The binder covers a largely loop-built surface of 5-formyltetrahydrofolate cyclo-ligase from Gammaproteobacteria, where exposed nonpolar side chains lie among backbone groups and charged residues. It is a 67-residue minibinder with an N-terminal loop and three helices. Every structure here is computed, and every statement about binding is inferred from those models without any measurement.

Target sequence: MNTQKRQQIRTEIRKIRANLTALQQHQAEQSVTQHALNLIEQRQAKNIALYFSFDGEISTKALIQSLWMQNKNVYLPVLHPFTKHYLLFLRYLPDTPMKQNQFGIWEPKLNVQNVLPLNELDILFTPLVAFDKKGNRLGMGGGFYDRTLQNWQNKSFIPVGLAYQCQQVENLPTEHWDVPLFDILVG

Starting binder: QKYYNPDGDYTEEELKELFQALKKYFISRGIKTKLIDPEDEDYEEILEELLGSENPEIFFLILDKLQ

The predicted pose of the binder on its target:
């Protein structure tokens, strides 16, 4: 029951999101970027993990550029080579060597010296397909962020979603393994 | 498969070197590391417990079944 409902929501929201105009996408990116920068300042965050936009996700390009200009440390997810459905976070700089992973997503080439231990992370900006007002989120279904976010309330970082307004649903069907976010910034 | 190798980019020797380098790196940063056998019948329960701890621990799977 919930599996089919969650997949229906993914399909519906991705379709609505794909129909956003370029102007809508740009305005939302600008709005989310400003909200993210305000949060980063309020928390005096230095180590920020985020994602490259994939499959119509709200863009993080403006945010990344702003973080580099402010001398913040930026990290991107890499599939963990030894733990299934888990992520490492690697330093991302303009000259960082990149590759595509098995899902077609660009990630930094694995270099051990560039890995950020999770206990040094301040904010993890988290991609999502759908969210509700309770802070529940629905991702693509691989479980990578759910596993990475476990027990975040007792850890050093806060997980913060970035989303278009159209990704909000009234009541998201949840599973016991779902982990709510600290906040969701809506463009 | 002895090592989880999601992209197939590494030889077995390269994975062993990467594993030791990553473990040494985290230990040098004061991060505890745990070795988990992915074929352990309790693997998912063990992993869930470790990820739920208050102190971040980075998990390394033991993938080498050969001595």
């Amino acid at each position: 029951m919930n599996t089919q409902k969650r997949q229906q929501i993914r399909t519906e929201i991705r379709k609505i999101r794909a129909n956003l105009t370029a102007l809508q996408q740009h305005q939302a990116e600008q709005s989310v970027t400003q909200h993210a920068l305000n949060l980063i300042e309020q928390r005096q965050a230095k180590n920020i993990a985020l994602y490259f936009s994939f499959d119509g996700e709200i863009s993080t390009k403006a945010l990344i550029q702003s973080l580099w200009m402010q001398n913040k440390n930026v990290y991107l997810p890499v599939l963990h080579p030894f733990t299934k459905h888990y992520l490492l976070f690697l330093r991302y700089l303009p000259d960082t060597p990149m590759k595509q992973n098995q899902f077609g997503i660009w990630e930094p080439k694995l270099n051990v010296q560039n890995v950020l231990p999770l206990n040094e992370l301040d904010i993890l900006f988290t991609p999502l397909v759908a969210f509700d007002k309770k802070g529940n989120r629905l991702g693509m279904g691989g479980g990578f962020y759910d596993r990475t976010l476990q027990n975040w309330q007792n850890k050093s970082f806060i997980p913060v979603g970035l989303a278009y307004q159209c990704q909000q649903v009234e009541n998201l069907p949840t599973e016991h393994w779902d982990v709510p976010l600290f906040d969701i910034l809506v463009g | 498969q002895k090592y989880y190798n999601p992209d197939g980019d590494y030889t077995e020797e390269e994975l062993k070197e990467l594993f030791q380098a990553l473990k040494k790196y985290f230990i040098s940063r004061g991060i505890k590391t745990k070795l988990i056998d992915p074929e352990d019948e309790d693997y998912e329960e063990i992993l869930e417990e470790l990820l739920g701890s208050e102190n971040p621990e980075i998990f390394f799977l033991i993938l080498d079944k050969l001595q």

At the outset, the binder's N-terminal loop lies along target residues L79 to K84 and reaches K99. Helix 1 runs from the target's F82 past V112 and V115 to P117, helix 2 meets R147, and helix 3 also touches F82. Each trial modifies the current lead, initially this starting design, and is judged against it.

## Trial 1: D7N and Y25H

With D7N and Y25H together, predicted affinity rises. In the binder's loop, D7 forms a salt bridge with target K99 but sits near the like charge of E107. Neutral N7 gives up both, instead touching L79 and F144 and hydrogen bonding to the backbone of H80 and T83. In helix 1, H25 preserves the tyrosine's contacts with V112 and V115, including the backbone hydrogen bond, and adds Q113. Binder A21 also reaches V112.

Relief of charge repulsion and a better-fitting ring are both plausible, but neither replacement is tested alone. The pair enters the current lead.

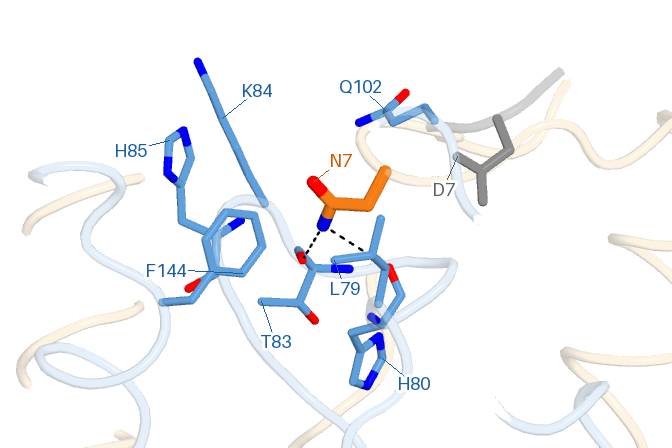
D7N near target L79, H80, T83 and F144, with the old binder laid onto the new pose; the old side chain is gray, the new one orange and target residues blue. Throughout, dashed lines are the polar contacts of just the one model drawn; a bond that most other predictions lack is treated as absent in the text.

## Trial 2: L61F

L61F leaves predicted affinity about the same. Leucine and phenylalanine at this helix 3 position both rest against target F82 and T83, so the larger ring appears to be accommodated without finding a new partner. The lead keeps leucine.

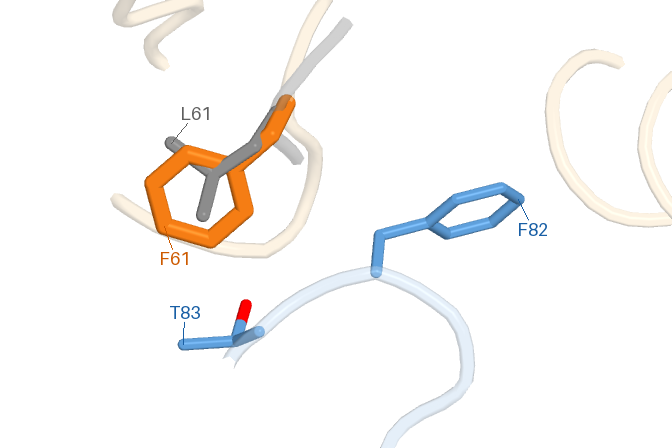
L61F beside target F82 and T83.

## Trial 3: Y43F and L63Y

Predicted affinity holds steady with Y43F and L63Y. Binder Y43, in helix 2, only grazes target K84, and F43 loses that touch. Position 63 in helix 3 has no lasting partner in either form. Elsewhere, binder N7 gains a hydrogen bond to Q102, while E44 loses its salt bridge with R147 and L47 leaves T83. These small changes may cancel, and neither replacement is kept.

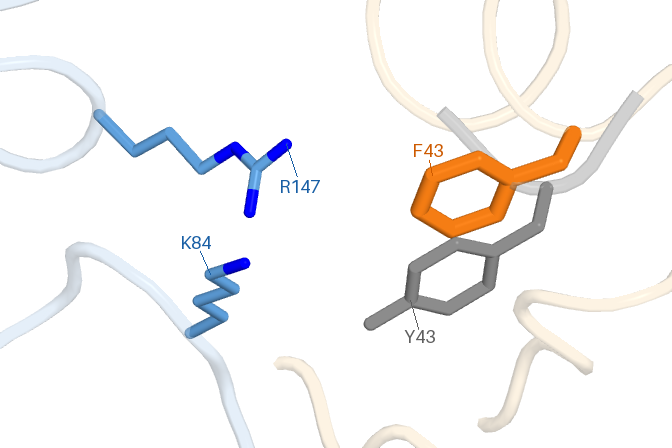
Y43F with target K84 and R147.

## Trial 4: L15Y

L15Y makes no appreciable difference to predicted affinity. In helix 1, tyrosine retains the leucine's contact with target F82 and adds a hydrogen bond to the P81 backbone, while binder Y4 and P6 gain nearby contacts. A new hydrogen bond must repay the cost of shedding water, which may explain the lack of benefit. L15 stays.

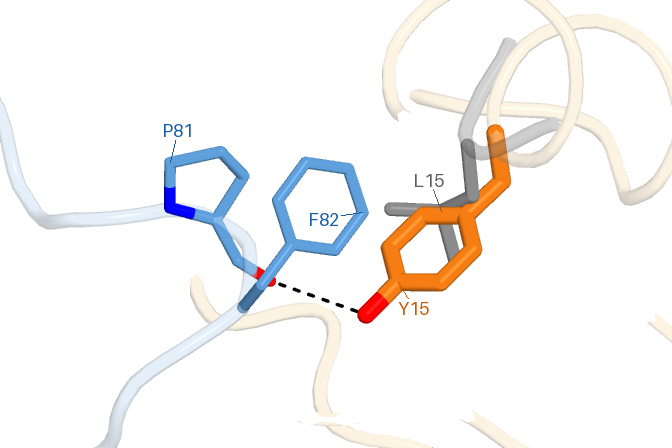
L15Y beside target P81 and F82.

## Trial 5: E17V, Y43F and L63Y

When E17V accompanies Y43F and L63Y, predicted affinity falls sharply. The complex can no longer be modelled reliably, so new contacts are unknown. Since the other two replacements are neutral in trial 3, E17V is implicated, at least in their company. Binder E17 makes no persistent contact with the target, so contacts offer no explanation; valine's weaker preference for helices might unsettle helix 1. The lead is unchanged.

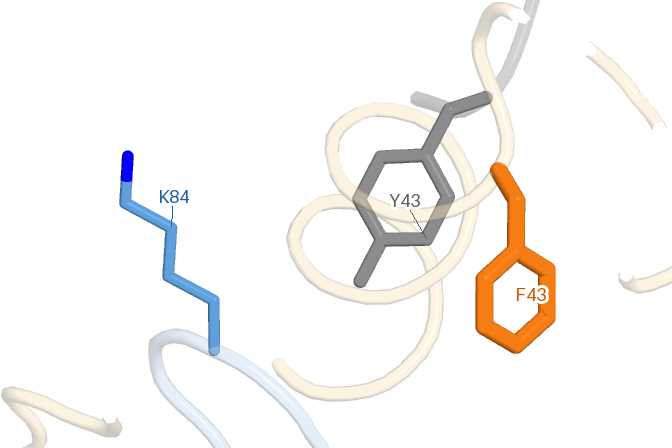
Y43F near target K84, with the variant laid onto the earlier pose.

## Trial 6: I31S

I31S brings a large fall in predicted affinity, and the binder's placement becomes uncertain. I31, near the end of helix 1, lies against target P117. A small, polar serine probably covers the proline ring poorly, and may also offer less support to the binder's fold. Isoleucine is retained.

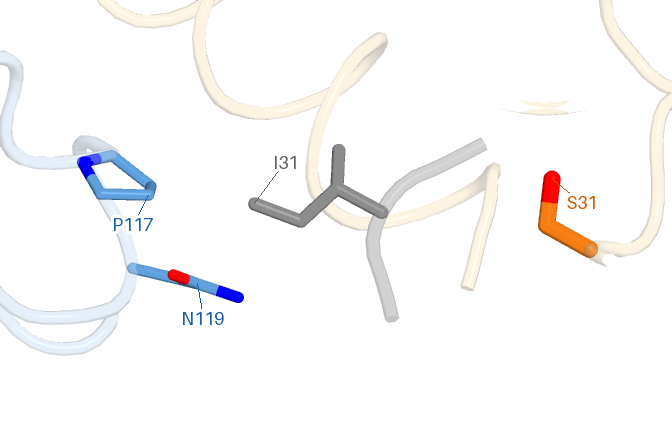
I31S near target P117 and N119, with the variant laid onto the earlier pose.

## Trial 7: F26K

With F26K, predicted affinity falls steeply and no dependable binding arrangement emerges. Binder F26 extends from helix 1 to cover target V115 and P117. Lysine would exchange a broad nonpolar face for a flexible, charged chain, a likely mismatch for this hydrophobic patch. F26 remains.

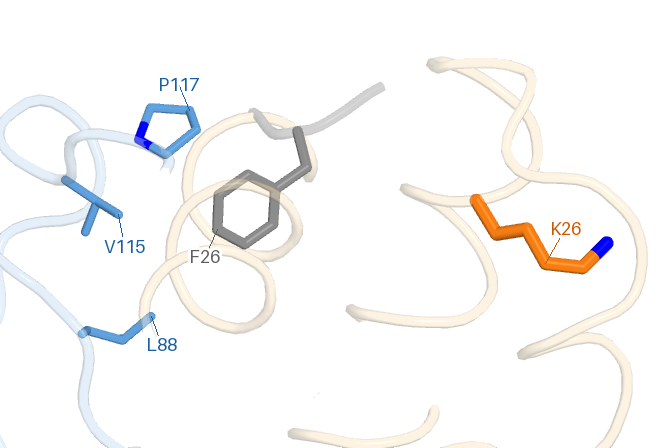
F26K near target L88, V115 and P117, with the variant laid onto the earlier pose.

## Trial 8: L51K, G52L and L61I

Predicted affinity falls on combining L51K, G52L and L61I. In helix 2, L51 touches target Y86 and R147 and hydrogen bonds through its backbone to K155; K51 turns to Q150 and N151 instead. L52 loses the glycine's backbone hydrogen bond to N151, and I61 merely brushes F82 and T83. The salt bridge from binder E44 to R147 also disappears.

Lysine may be unwelcome near the target's positive R147 and K155, but the loss cannot be assigned to one replacement. All three are dropped.

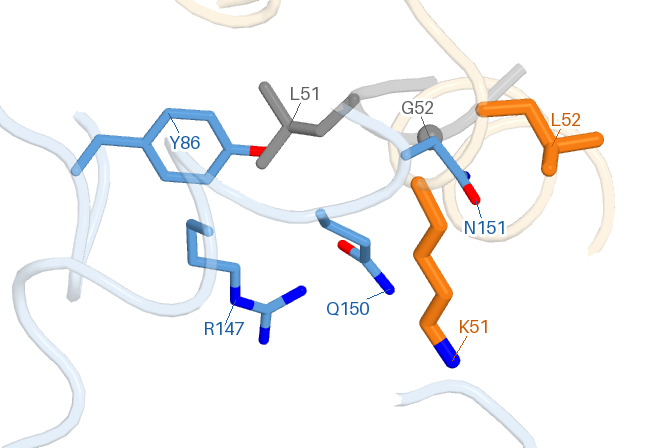
L51K and G52L with target Y86, R147, Q150 and N151.

## Trial 9: A21I, I31T and F60M

A21I, I31T and F60M together produce a large fall in predicted affinity, leaving no trustworthy model of the complex. In the lead, these positions touch target V112, P117 and F82, respectively. Isoleucine could crowd V112, threonine brings polarity to P117 much as serine does, and methionine removes an aromatic partner from F82. Any of these might be responsible, and none is adopted.

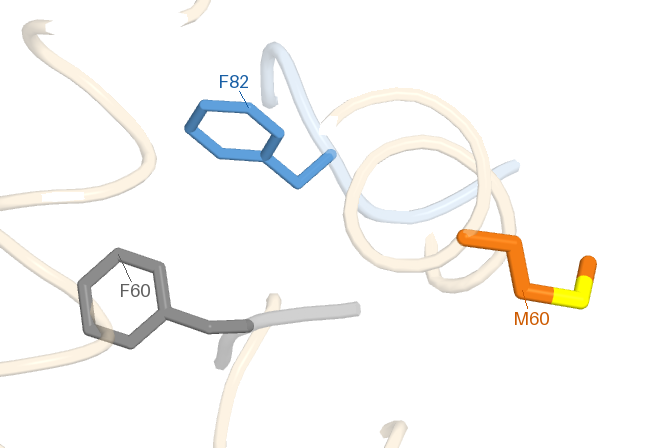
F60M near target F82, with the variant laid onto the earlier pose.

## Trial 10: L18F, F26M and E48K

For L18F, F26M and E48K, predicted affinity falls far below the lead's, and the docking is unresolved. Binder L18 fits against target F82 and L110, where a ring may be too bulky. Methionine at 26 stays nonpolar but, like lysine, lacks the ring that covers V115 and P117. E48 lightly touches R147 and Q150, so reversing its charge could add repulsion. The effects are inseparable, and the set is discarded.

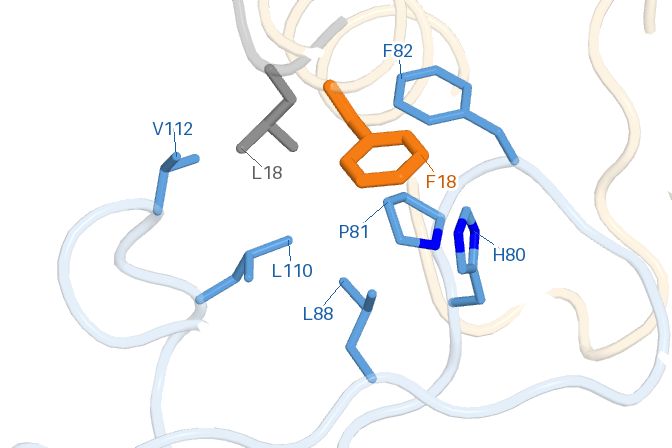
L18F among target P81, F82, L110 and V112, with the variant laid onto the earlier pose.

## Trial 11: Y3F, F19T and A21V

Predicted affinity falls heavily with Y3F, F19T and A21V, and the model settles on no reliable placement. Binder Y3 and F19 both contact target F82. F3 keeps a ring, whereas T19 removes much of the nonpolar surface. V21 adds a branched side chain where alanine meets V112. F19T is a reasonable suspect, although it is not isolated. The lead stands.

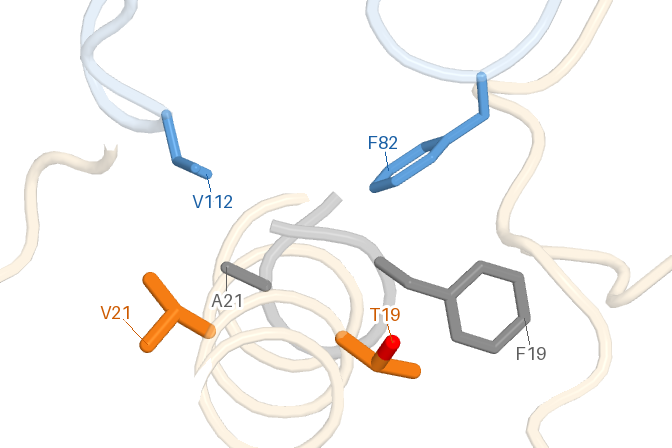
A21V and F19T with target V112 and F82.

## Trial 12: N5D and L61D

The pair N5D and L61D causes a steep fall in predicted affinity, with the bound position left in doubt. Binder N5 only skims target P81, while L61 lies against F82 and T83. Aspartate at 61 would put a charge against an aromatic ring, which could explain why this variant fares so differently from L61F, though N5D may contribute. Neither is kept.

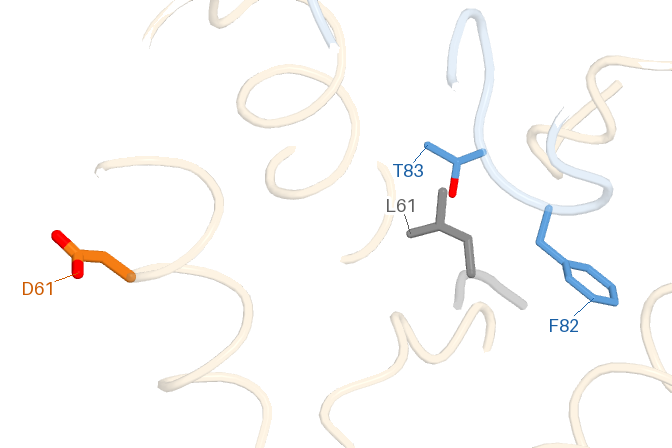
L61D near target F82 and T83, with the variant laid onto the earlier pose.

## Trial 13: Y4F and L47D

With Y4F and L47D, predicted affinity falls. In the loop, F4 sits more firmly against target F82 and K84 than the tyrosine does. In helix 2, D47 exchanges the leucine's packing against T83 and R147 for a salt bridge with R147. Binder P6, H25 and F60 gain contacts, but the backbone hydrogen bonds from L51 to K155 and G52 to N151 vanish. The gains apparently fail to cover the losses, and the pair is set aside.

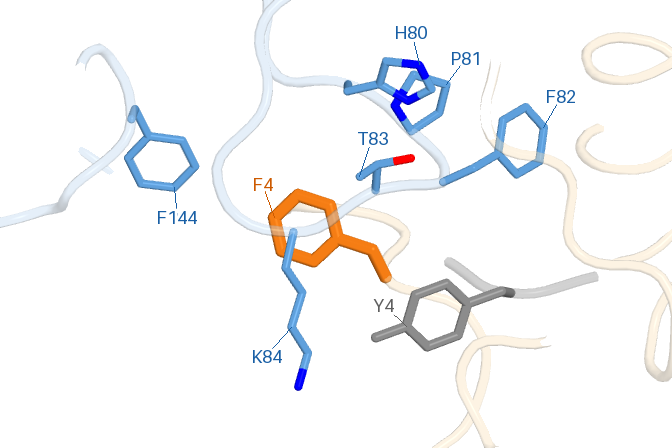
Y4F near target P81, F82, T83 and K84, with the old binder laid onto the new pose.

## Trial 14: H25L and P56I

H25L with P56I makes predicted affinity fall sharply, and no credible complex results. Binder H25 touches target V112, Q113 and V115 and hydrogen bonds to the V115 backbone. Tyrosine can also make that bond, but a leucine side chain cannot. P56I meanwhile removes a rigid helix 3 residue that contacts K155. Either change could matter, and the lead takes neither.

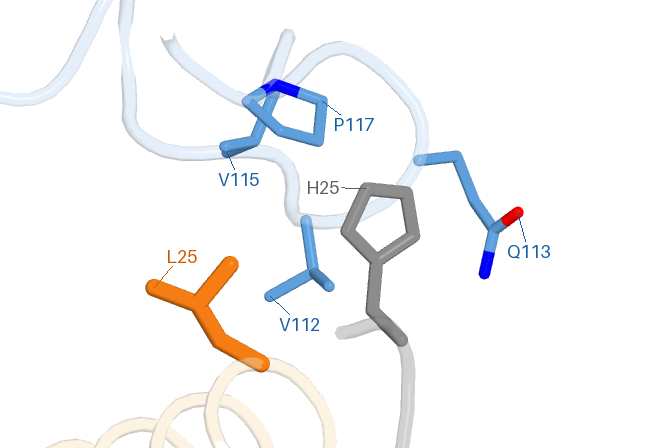
H25L near target V112, Q113, V115 and P117, with the variant laid onto the earlier pose.

## Trial 15: K34G, L51E and L63Y

Predicted affinity rises with K34G, L51E and L63Y. The binder shifts on the target, and Y63 now meets target L118 and N119, which the leucine did not engage. E51 gives up the contacts with Y86, R147 and K155, while loop position 34 remains away from the interface. Binder Y4 and P6 gain contacts with F82 and P81, and H25 adds a hydrogen bond to the V112 backbone. The links from A21 to V112, I31 to P117 and E44 to R147 are lost.

L63Y brings no gain in trial 3, so its new contacts probably depend on the shifted pose. The credit belongs to the combination, which becomes the current lead.

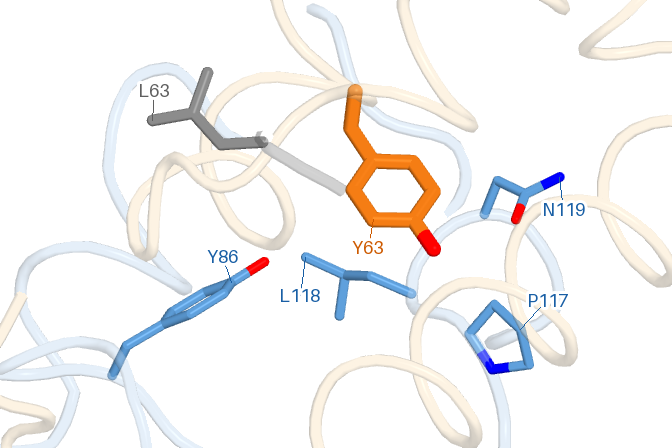
L63Y with target Y86, P117, L118 and N119, with the old binder laid onto the new pose.

## Trial 16: N5Q, A21V and E57K

N5Q, A21V and E57K lead to a large fall in predicted affinity and an ill-defined complex. In this lead, binder N5 shares a backbone hydrogen bond with target P81, A21 just reaches V112, and E57 in helix 3 forms a salt bridge with R147. Lysine would turn that attraction into repulsion, though A21V, present in trial 11 too, is another suspect. None is carried forward.

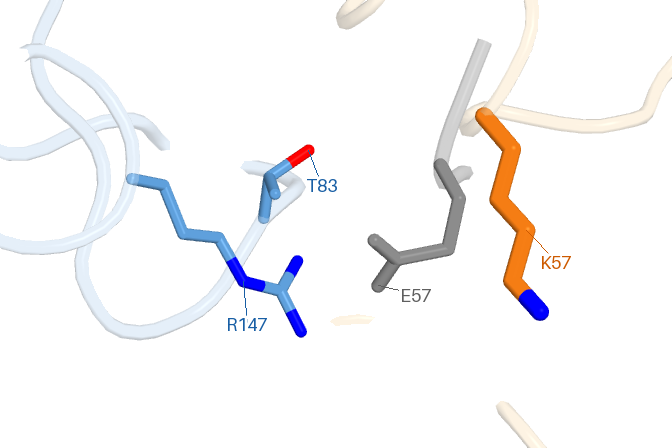
E57K near target T83 and R147, with the variant laid onto the earlier pose.

## Trial 17: D37N

Under D37N, predicted affinity is essentially unchanged. Neither side chain at this loop position engages the target. Binder Y4 gains hydrogen bonds to F82 and Q102, while E57 loses its salt bridge with R147, suggesting that this bridge is not indispensable. D37 stays.

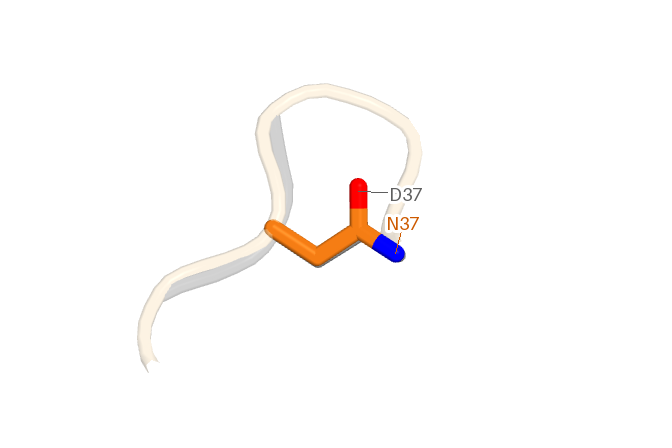
D37N, with no target residue close enough to be drawn.

## Trial 18: I58E

With I58E, predicted affinity rises. Neither residue at this helix 3 position holds a contact with the target, so the effect appears indirect. Binder F60 gains contacts with target H80 and F82, and A21 returns to V112. Meanwhile L22 leaves L88, F59 leaves H80, and P56 loses a backbone hydrogen bond to T83. Glutamate may help helix 3 settle differently, but the contacts do not show why. The replacement is kept.

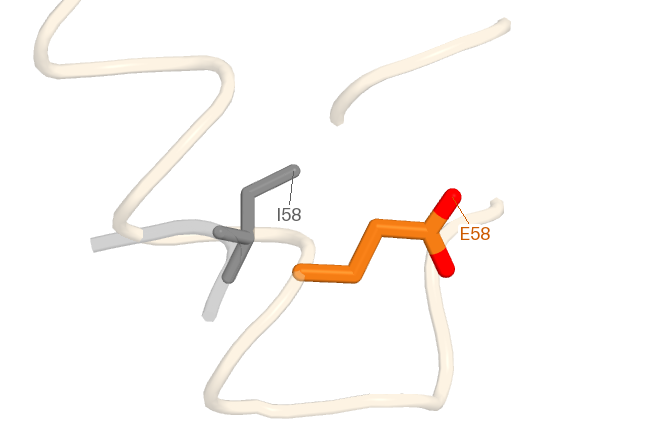
I58E, with no target residue close enough to be drawn.

## What the target asks of a binder

The best design carries D7N, Y25H, K34G, L51E, I58E and L63Y. Its predicted affinity is far above that of the start, and its interface is modelled with confidence.

Final binder: QKYYNPNGDYTEEELKELFQALKKHFISRGIKTGLIDPEDEDYEEILEELEGSENPEEFFLIYDKLQ

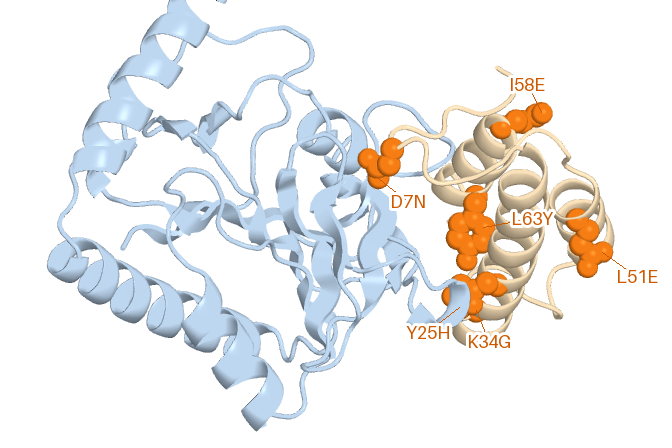
The final complex, with the target pale blue, the binder pale orange and side chains that differ from the start as orange spheres.

The predictions favor a nonpolar enclosure for target F82, supplied by binder Y3, Y4, L15, L18, F19, L22, P56 and F60. Along the target's V112 to P117 stretch, they favor a small residue at binder position 21, a hydrogen-bonding ring at 25 and phenylalanine at 26, with Y63 also reaching P117 in the final pose. The preferences at 21 and 25 are tentative, since those positions change only alongside others.

Polar partners border this core. Binder N7 ends up hydrogen bonding to target Q102 and E107, and salt bridges join binder D9, R29, E57 and D64 to target K99, E120, R147 and K155, respectively. Helix 2 needs no direct contact in this pose.

The models argue against a charge at binder position 26 or a small polar residue at 31, and less directly against polar replacements around F82 or lysines facing R147. Extra hydrogen bonds alone do not ensure higher predicted affinity, and positions away from the interface, such as 17 and 58, can still change it.